# Changing an antibody Fv against a DUF4329 domain-containing protein

The target is a DUF4329 domain-containing protein from Dehalococcoides mccartyi: MEREIGVLICKSHQGRLSAGPPAHGDRDSVKVPVKCPAGTDPVALWHTHPSGSLRLSSTDVQTGKDHQIPYICVSNGKKGSTRCYKIKRD

The starting Fv, with each chain numbered sequentially: VH: EVKLQESGGGLVQPGGSMKLSCVASGFTFSDNGMSWVRQSPEKGLEWVAEIDTEEMDYATHYAESVKGKFIISRDDSKSRLYLQMNSLRAEDTGIYYCVLETTDEDGKTYWGQGTSVTVSS VL: DIQLTQSPAFMAASPGEKVTITCSVSSSLGLLYLHWYQQKSETSPKPWIYGNSNLESGVPVRFSGSGSGTSYSLTISSMEAEDAATYYCQQYFLPQWTFGGGTKLEIK

Predicted complex (target, then binder):
Amino acid sequence: MEREIGVLICKSHQGRLSAGPPAHGDRDSVKVPVKCPAGTDPVALWHTHPSGSLRLSSTDVQTGKDHQIPYICVSNGKKGSTRCYKIKRD
Amino acid sequence: EVKLQESGGGLVQPGGSMKLSCVASGFTFSDNGMSWVRQSPEKGLEWVAEIDTEEMDYATHYAESVKGKFIISRDDSKSRLYLQMNSLRAEDTGIYYCVLETTDEDGKTYWGQGTSVTVSS
Amino acid sequence: DIQLTQSPAFMAASPGEKVTITCSVSSSLGLLYLHWYQQKSETSPKPWIYGNSNLESGVPVRFSGSGSGTSYSLTISSMEAEDAATYYCQQYFLPQWTFGGGTKLEIK
Repeated sequence: MEREIGVLICKSHQGRLSAGPPAHGDRDSVKVPVKCPAGTDPVALWHTHPSGSLRLSSTDVQTGKDHQIPYICVSNGKKGSTRCYKIKRD
Repeated sequence: EVKLQESGGGLVQPGGSMKLSCVASGFTFSDNGMSWVRQSPEKGLEWVAEIDTEEMDYATHYAESVKGKFIISRDDSKSRLYLQMNSLRAEDTGIYYCVLETTDEDGKTYWGQGTSVTVSS
Repeated sequence: DIQLTQSPAFMAASPGEKVTITCSVSSSLGLLYLHWYQQKSETSPKPWIYGNSNLESGVPVRFSGSGSGTSYSLTISSMEAEDAATYYCQQYFLPQWTFGGGTKLEIK
């Protein structure tokens, strides 16, 4: 499967991390609902790049800004490598 | 062939400063973020800092243990990574490695041979 | 905060023995992968197993990696003298690399 998969990572006020259900997109994008369970806040939007690249796209950056998500993380599903980027808020 | 070579380590007194350097070759240095990882008998392997590419505004991140003391930097024109270490203490003693994880589809991790830093009175 | 706890910290094994080293992760996140490094005296760590279970090039097939969620292991099906080393697990999460404390494995 060469489609992007995305997951929202949430954090409780006690610091516990959790992951929401995976969302499946197309080859170049995925739309992940940005809604964390009550008592938690979004920390990271995490998705795969079917190309294998860990580089962040301009679309990824804009999504993080639009939803005030502190980090965008990208995974290479072939090798299991992951990189997270801190998103600056303006 | 990716090659990473650290230098600049040695003996330093507590409270002193030292600057480490890493010379990189065999890949496009400016396209890749770079990191420092250190190792000591007491703490094992410990990530120290990372610096991203110009595209990401050279964003830096530091381990809490070194924040405010160490400054990571890079010179893309010379393919060099640096670590300025200030206010050194005994717990900063260890071997310091220059590390690359490539962001292309091959996704490989490369380590230098390390440079030894000893903080002792 | 992700914390990795390796067990045991030290062990010794006779040639031919099965060895299992474990790494526990404090939180399970769906897209995280666990990596293993082998380090011998006076050398830098070598990537050994990546993405939970994939052997790096040149790693003998007697090594395997397994696990998911919060529990992972490195297994040597039959110990050989050259396998004596320190093994580290590692995971990346926001923005840092986190390492286990290491497992020193010696030959009896």

All structures and binding effects described here are predicted by computation, not measured in a laboratory.

## VL L29N

VL L29N, in CDR-L1, is predicted to impair binding. The leucine rests against L17 and S18 on a target strand, whereas the asparagine mutant cannot be placed reliably on the target. A polar amide is probably a poor substitute for hydrocarbon here. The starting design remains the incumbent, the best so far and the basis for the next mutant.

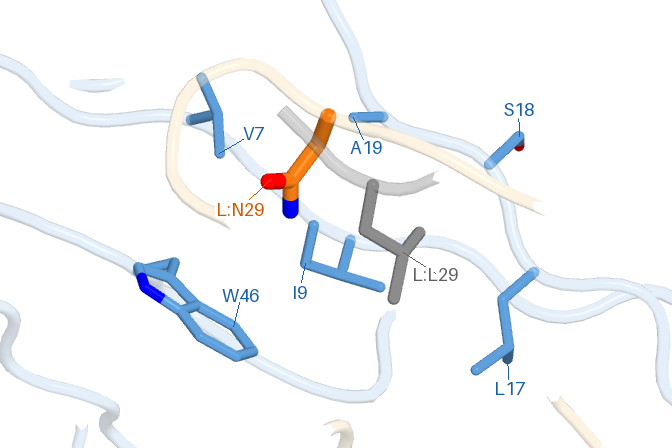
VL L29N near target L17 and S18, with the old side chain in gray, the new one in orange and target residues in blue. Here and below, any dashes link polar atoms that lie close in one sampled model; the description keeps to bonds found in a majority of the models.

## VH K108D + VL Y33F + VL F93W

With VH K108D + VL Y33F + VL F93W, predicted affinity is essentially unchanged. In CDR-H3, aspartate replaces a lysine that only grazes target K79 and forms a salt bridge with it, as does VL E56. Both aromatic replacements keep their partners: target G80 for VL F33, and target I9, L17 and W46 for VL W93. New salt bridges thus need not bring a net gain, though opposing effects could be hidden here. None of the changes is kept.

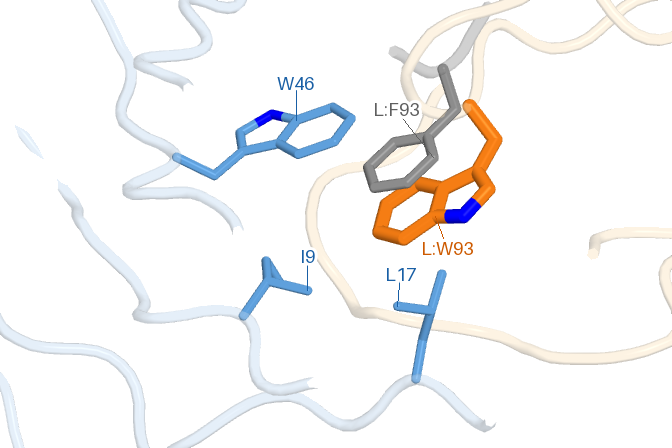
VL F93W beside target I9, L17 and W46.

## VL Y33N

VL Y33N, in CDR-L1, leaves predicted binding about where it was. Like tyrosine, asparagine lies against target G80, and it adds a hydrogen bond to that residue's backbone. Elsewhere, VH E55 pairs with target R55, while VH T103 loses contact with target R83. The aromatic ring appears dispensable, but the incumbent stays.

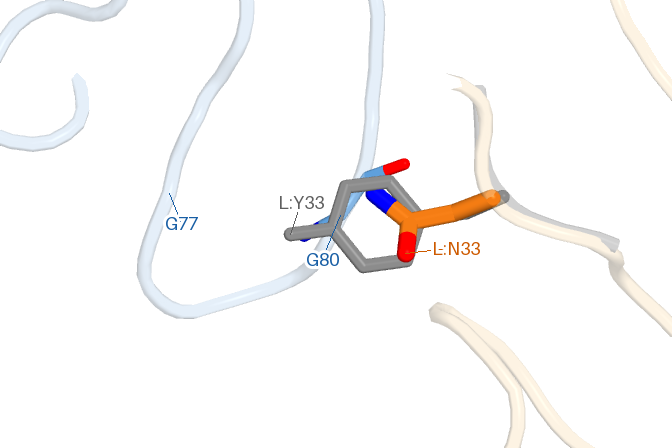
VL Y33N with target G77 and G80.

## VH D57G

The CDR-H2 change VH D57G makes little difference to the modelled interaction. Aspartate forms a salt bridge with target K88, and glycine has no lasting contact. The bridge seems to be worth little, perhaps because water competes well for charges on an exposed loop. The aspartate is retained.

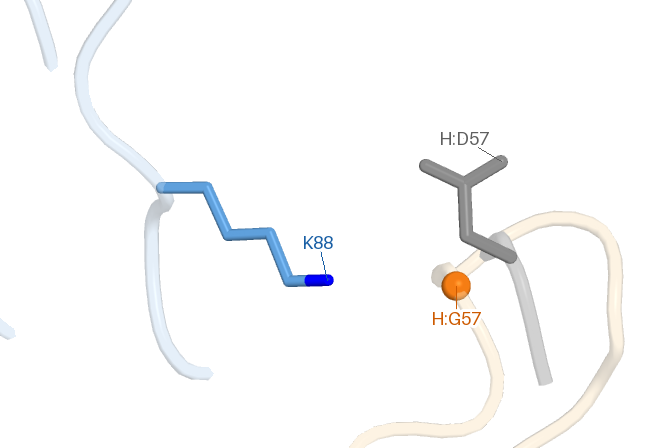
VH D57G and target K88.

## VL L94K

Predicted affinity decreases with VL L94K, in CDR-L3. Leucine sits against Y71 and C84 on the target's strands; with lysine, the model finds no convincing arrangement of the complex. Bringing a charge onto this largely nonpolar patch probably costs hydration without supplying a partner. The incumbent keeps its leucine.

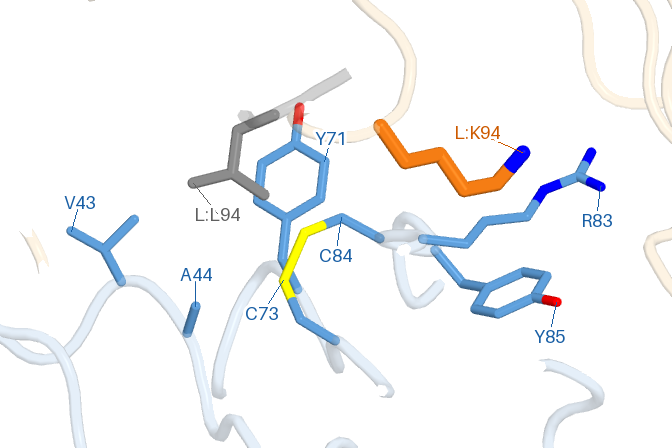
VL L94K, laid onto the incumbent's pose, near target Y71, C73 and C84.

## VL Y33E

VL Y33E brings a large predicted gain. Where tyrosine lay against target G80, glutamate touches both G80 and S81 and hydrogen-bonds to target T82. Since asparagine was neutral here, simply removing the ring is unlikely to explain the gain. Glutamate's reach and its carboxylate, a good acceptor for hydroxyl groups, may be what count.

The surrounding interface shifts too. VH E101 and the backbone of VH T102 engage target R83 as VH T103 releases it, VL L31 reaches target I9, and VH D106 and VL Y50 lose target K79. This mutant becomes the incumbent.

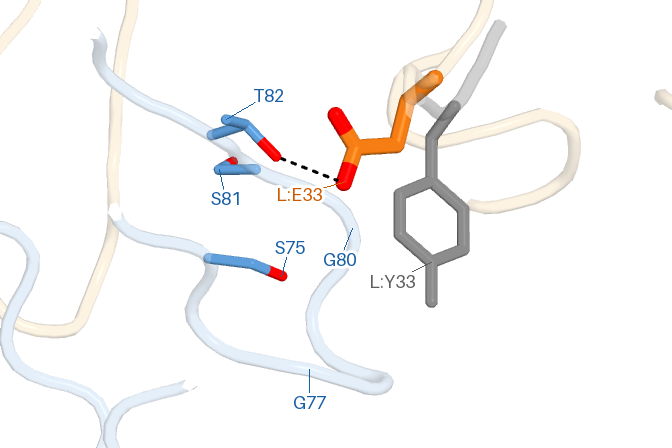
VL Y33E among target S75, G80, S81 and T82.

## VH E101Q + VH G107V + VL Y50I

The modelled interaction gets stronger with VH E101Q + VH G107V + VL Y50I. In CDR-H3, VH E101 lay against target R83, which glutamine only brushes. VH G107 made a backbone hydrogen bond to that arginine, whereas valine offers a nonpolar surface to target L54. VL position 50, in the framework, only skims target K79 to S81 with either side chain.

VH D52 makes a salt bridge with target R83 in this model, VH H61 hydrogen-bonds to target Y71, and the VH T103 backbone bonds to target S53. VH T102 loses its bond to target R83. Credit cannot be divided among the changes, and all three pass into the new incumbent.

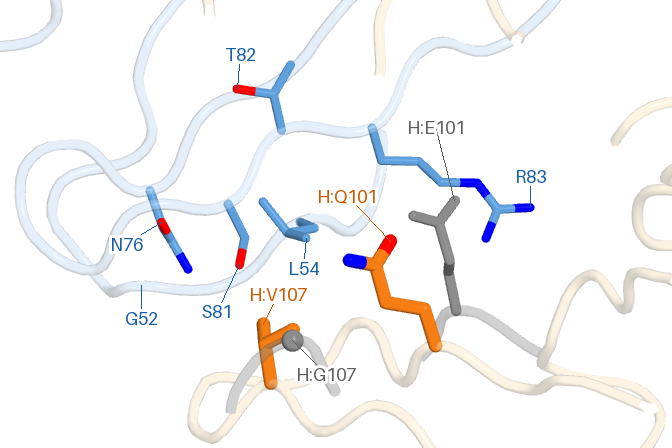
VH G107V and VH E101Q around target L54, S81, T82 and R83.

## VL Y92S

VL Y92S, in CDR-L3, is a predicted loss. Tyrosine spans target T82, R83 and C84 and hydrogen-bonds to the C84 backbone, while serine scarcely reaches T82. VL L31, F93 and L94 also lose nonpolar contacts, and new VH contacts with target V61, K86 and K88 do not appear to compensate. Serine is probably too small to cover this strand, and it is not adopted.

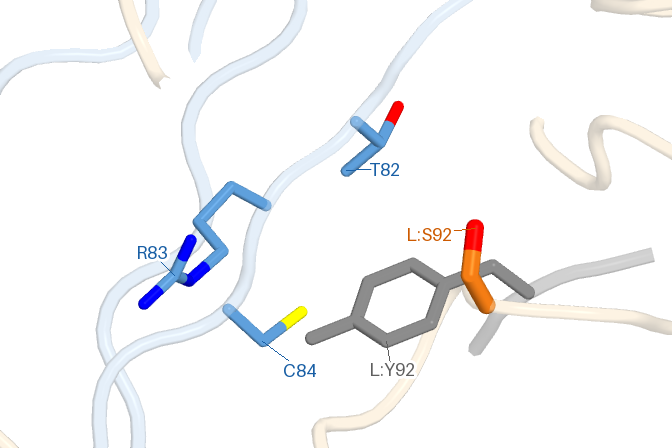
VL Y92S against target T82, R83 and C84.

## VH E105N + VL E33H + VL L94R

Predicted binding is much weaker with VH E105N + VL E33H + VL L94R. In the incumbent, VH E105 of CDR-H3 lies along target S51 to S53, VL E33 hydrogen-bonds to target S75 and T82, and VL L94 covers target Y71 and C84. The mutant has no dependable pose. Losing the VL glutamate and again putting a positive charge at VL position 94 are both plausible causes, but they cannot be separated. All three changes are discarded.

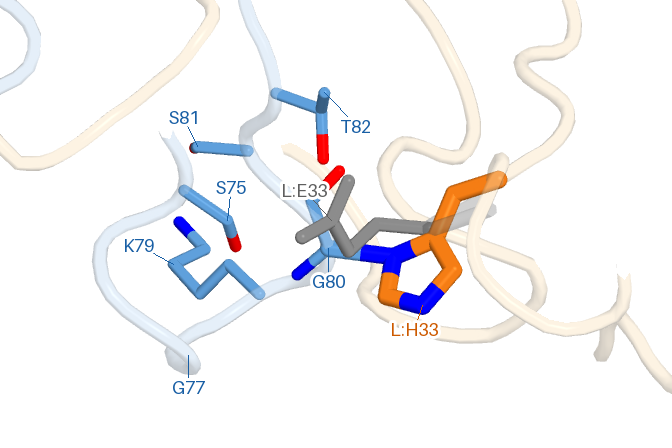
VL E33H near target S75, G80, S81 and T82.

## VH D52Q

VH D52Q, in CDR-H2, sharply decreases predicted affinity. Aspartate forms a salt bridge with target R83; the longer, neutral glutamine leans on target Y85 instead. VH E105 also loses target S53, and VL N54 loses a hydrogen bond to the target K78 backbone. Unlike the bridge from VH D57, this charge pair appears to be important, and the aspartate stays.

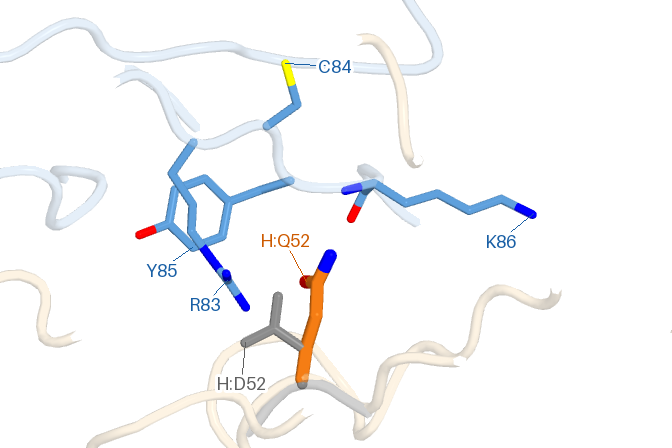
VH D52Q with target R83 and Y85.

## VH M56Q

A large predicted loss follows VH M56Q, also in CDR-H2. Methionine touches both L56 and Y85 of the target, while glutamine keeps only Y85. The bond from VH H61 to target Y71 and the contact of VH E105 with target G52 also disappear. The two side chains are similar in length, so methionine's nonpolar character is probably what suits the site. The incumbent stands.

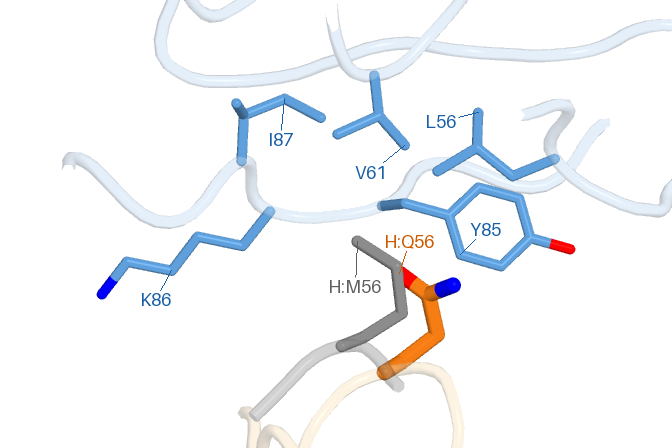
VH M56Q near target L56 and Y85.

## VH T103S

VH T103S, in CDR-H3, is predicted to impair binding severely. The threonine's backbone hydrogen-bonds to target S53 and to the backbone of target L54, and the residue nestles against target L54 and R55. Serine could in principle make the same bonds, yet the mutant's placement is uncertain. Threonine's extra methyl group may supply packing and help hold the backbone in shape. The change is dropped.

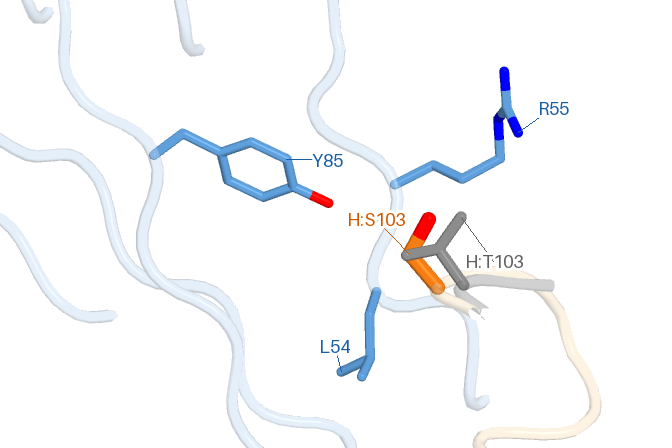
VH T103S, laid onto the incumbent's pose, beside target L54, R55 and Y85.

## VH T102I

With VH T102I, also in CDR-H3, the modelled interaction gets much weaker. Threonine only grazes target L54, isoleucine makes no persistent contact, and the Fv adopts a different pose. Direct contacts do not explain so large an effect; the threonine may support the loop's conformation. It remains in the incumbent.

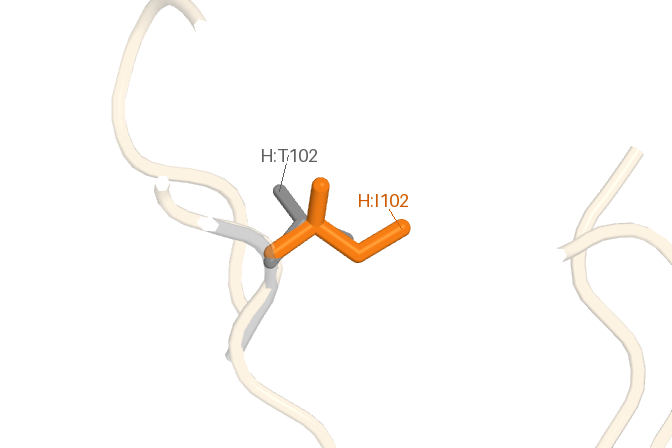
VH T102I, with the old binder laid onto the new pose and no target residue close enough to be drawn.

## VL Y92V

Predicted binding is weaker with VL Y92V. Like serine, valine hardly touches target T82 and gives up tyrosine's contacts with target R83 and C84. New contacts form with target Y71, Y85 and K88, but VH H61 loses its hydrogen bond to target Y71. Nonpolar character seems insufficient when the side chain is this short, and the tyrosine stays.

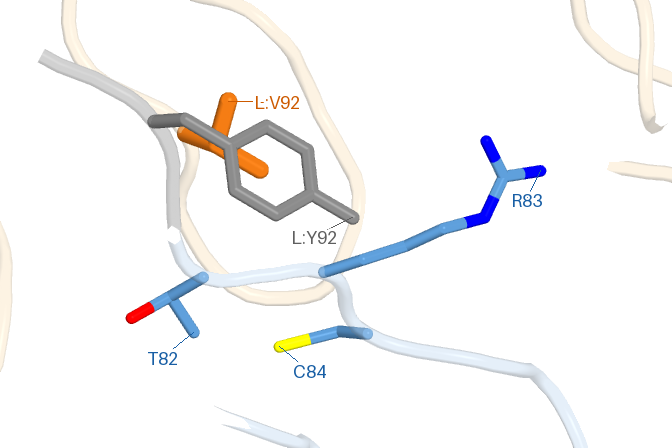
VL Y92V facing target T82, R83 and C84.

## VH Q101L + VH T103D + VL E33Y

Predicted affinity decreases steeply with VH Q101L + VH T103D + VL E33Y. VH Q101 has only marginal contacts, but VH T103 grips target S53 to R55 and VL E33 bonds to target S75 and T82. No trustworthy pose emerges for the mutant. It reverses the favorable VL Y33E and alters a threonine that did not tolerate serine, so either could be responsible, and little is learned about the leucine. The incumbent is unchanged.

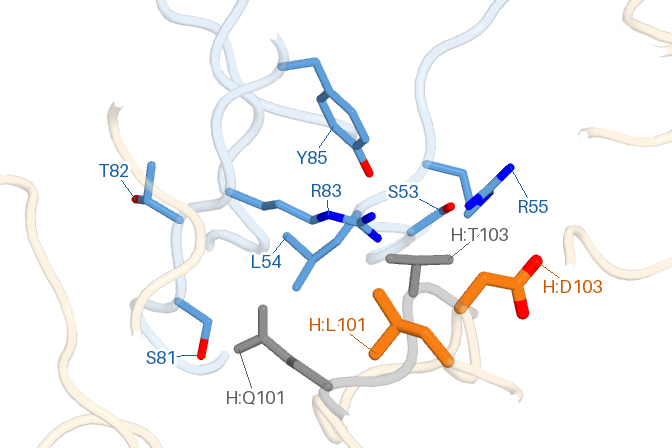
VH T103D and VH Q101L near target S53, L54, R55 and R83.

## VL Y92L

VL Y92L has no appreciable effect on predicted binding. Leucine keeps contact with target T82 and C84, though it lacks tyrosine's R83 contact and backbone hydrogen bond. VL L32 reaches target T82, VL P95 reaches target Y71 and the VH E105 backbone bonds to target K79, while VH H61 loses its bond to target Y71. Set beside serine and valine, this suggests that reaching target C84 matters more than the tyrosine hydroxyl. The incumbent retains tyrosine.

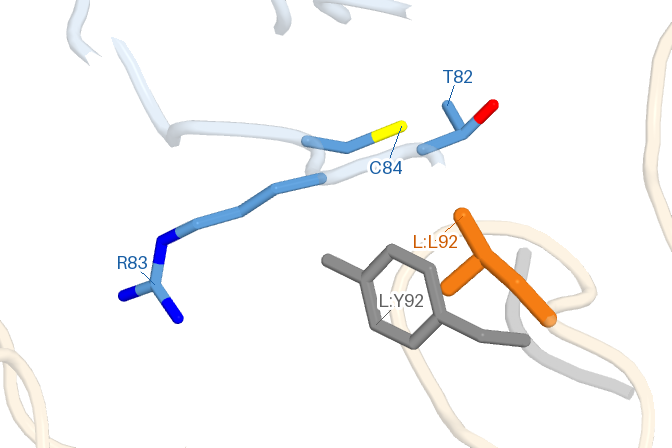
VL Y92L alongside target T82, R83 and C84.

## VL L32F

VL L32F, in CDR-L1, is predicted to improve binding. The incumbent's leucine has no consistent target contact, whereas phenylalanine fits against target I9, W46, T82 and C84. Its broad ring probably fills a largely nonpolar space that leucine left open. The backbones of VL L31 and target T82 gain hydrogen bonds, to target W46 and VL E33 respectively. VL Y92 gives up target R83 and its bond to target C84, further suggesting that this bond is dispensable. The mutant takes over as incumbent.

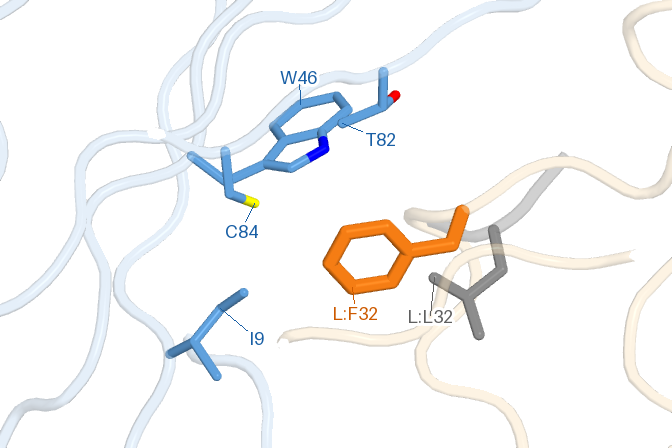
VL L32F with target I9, W46, T82 and C84.

## VL F32G

The modelled interaction gets weaker with VL F32G. Glycine loses the ring's contacts with target I9, W46 and C84 and only skirts target G80 and T82. VL Y92 gains contact with target T82, but VL L29, VL E33 and VH E105 each lose some packing. This supports the idea that the site rewards bulk, although added loop flexibility could contribute. Phenylalanine is kept.

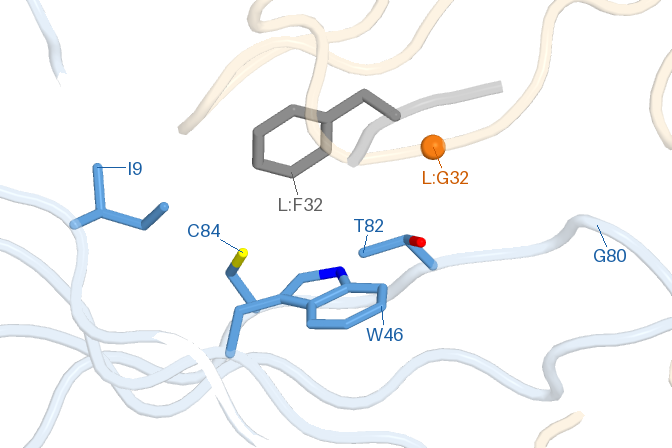
VL F32G near target I9, W46, G80, T82 and C84.

## The final design

The best design carries VH E101Q + VH G107V + VL L32F + VL Y33E + VL Y50I. Its predicted binding is much stronger than that of the starting Fv, and its interface is modelled with confidence.

Its sequence is: VH: EVKLQESGGGLVQPGGSMKLSCVASGFTFSDNGMSWVRQSPEKGLEWVAEIDTEEMDYATHYAESVKGKFIISRDDSKSRLYLQMNSLRAEDTGIYYCVLQTTDEDVKTYWGQGTSVTVSS VL: DIQLTQSPAFMAASPGEKVTITCSVSSSLGLFELHWYQQKSETSPKPWIIGNSNLESGVPVRFSGSGSGTSYSLTISSMEAEDAATYYCQQYFLPQWTFGGGTKLEIK

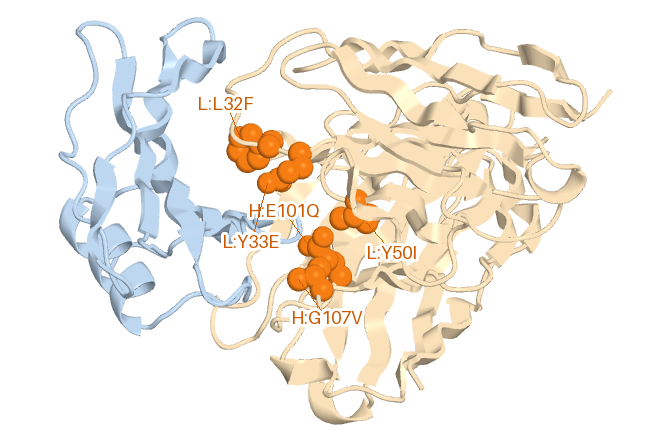
The final complex, with the target in pale blue, the binder in pale orange and side chains that differ from the start as orange spheres.

## What this target wants from a binder

The predictions favor nonpolar cover over the target strands bearing I9, L17, W46, Y71 and C84. That means an aromatic ring at VL position 32, leucine at VL positions 29 and 94, and a side chain at VL position 92 long enough to reach target C84, such as tyrosine or leucine. VL L31 and F93 also line this surface, though neither was changed alone. On the VH side, the models prefer methionine at position 56, against target L56 and Y85.

The favored polar contacts are specific: VL E33 hydrogen-bonding to target T82, VH D52 pairing with target R83, and VH T103 holding the target loop at S53 and L54. VH T102 is best preserved despite its scant contact. VH Q101, VH V107 and VL I50 are supported only as a set.

The predictions argue against polar or charged replacements for the nonpolar anchors, small side chains at VL positions 32 and 92, neutralizing VH D52, and even conservative changes at VH T103. Salt bridges to target K79 and K88 show little predicted value.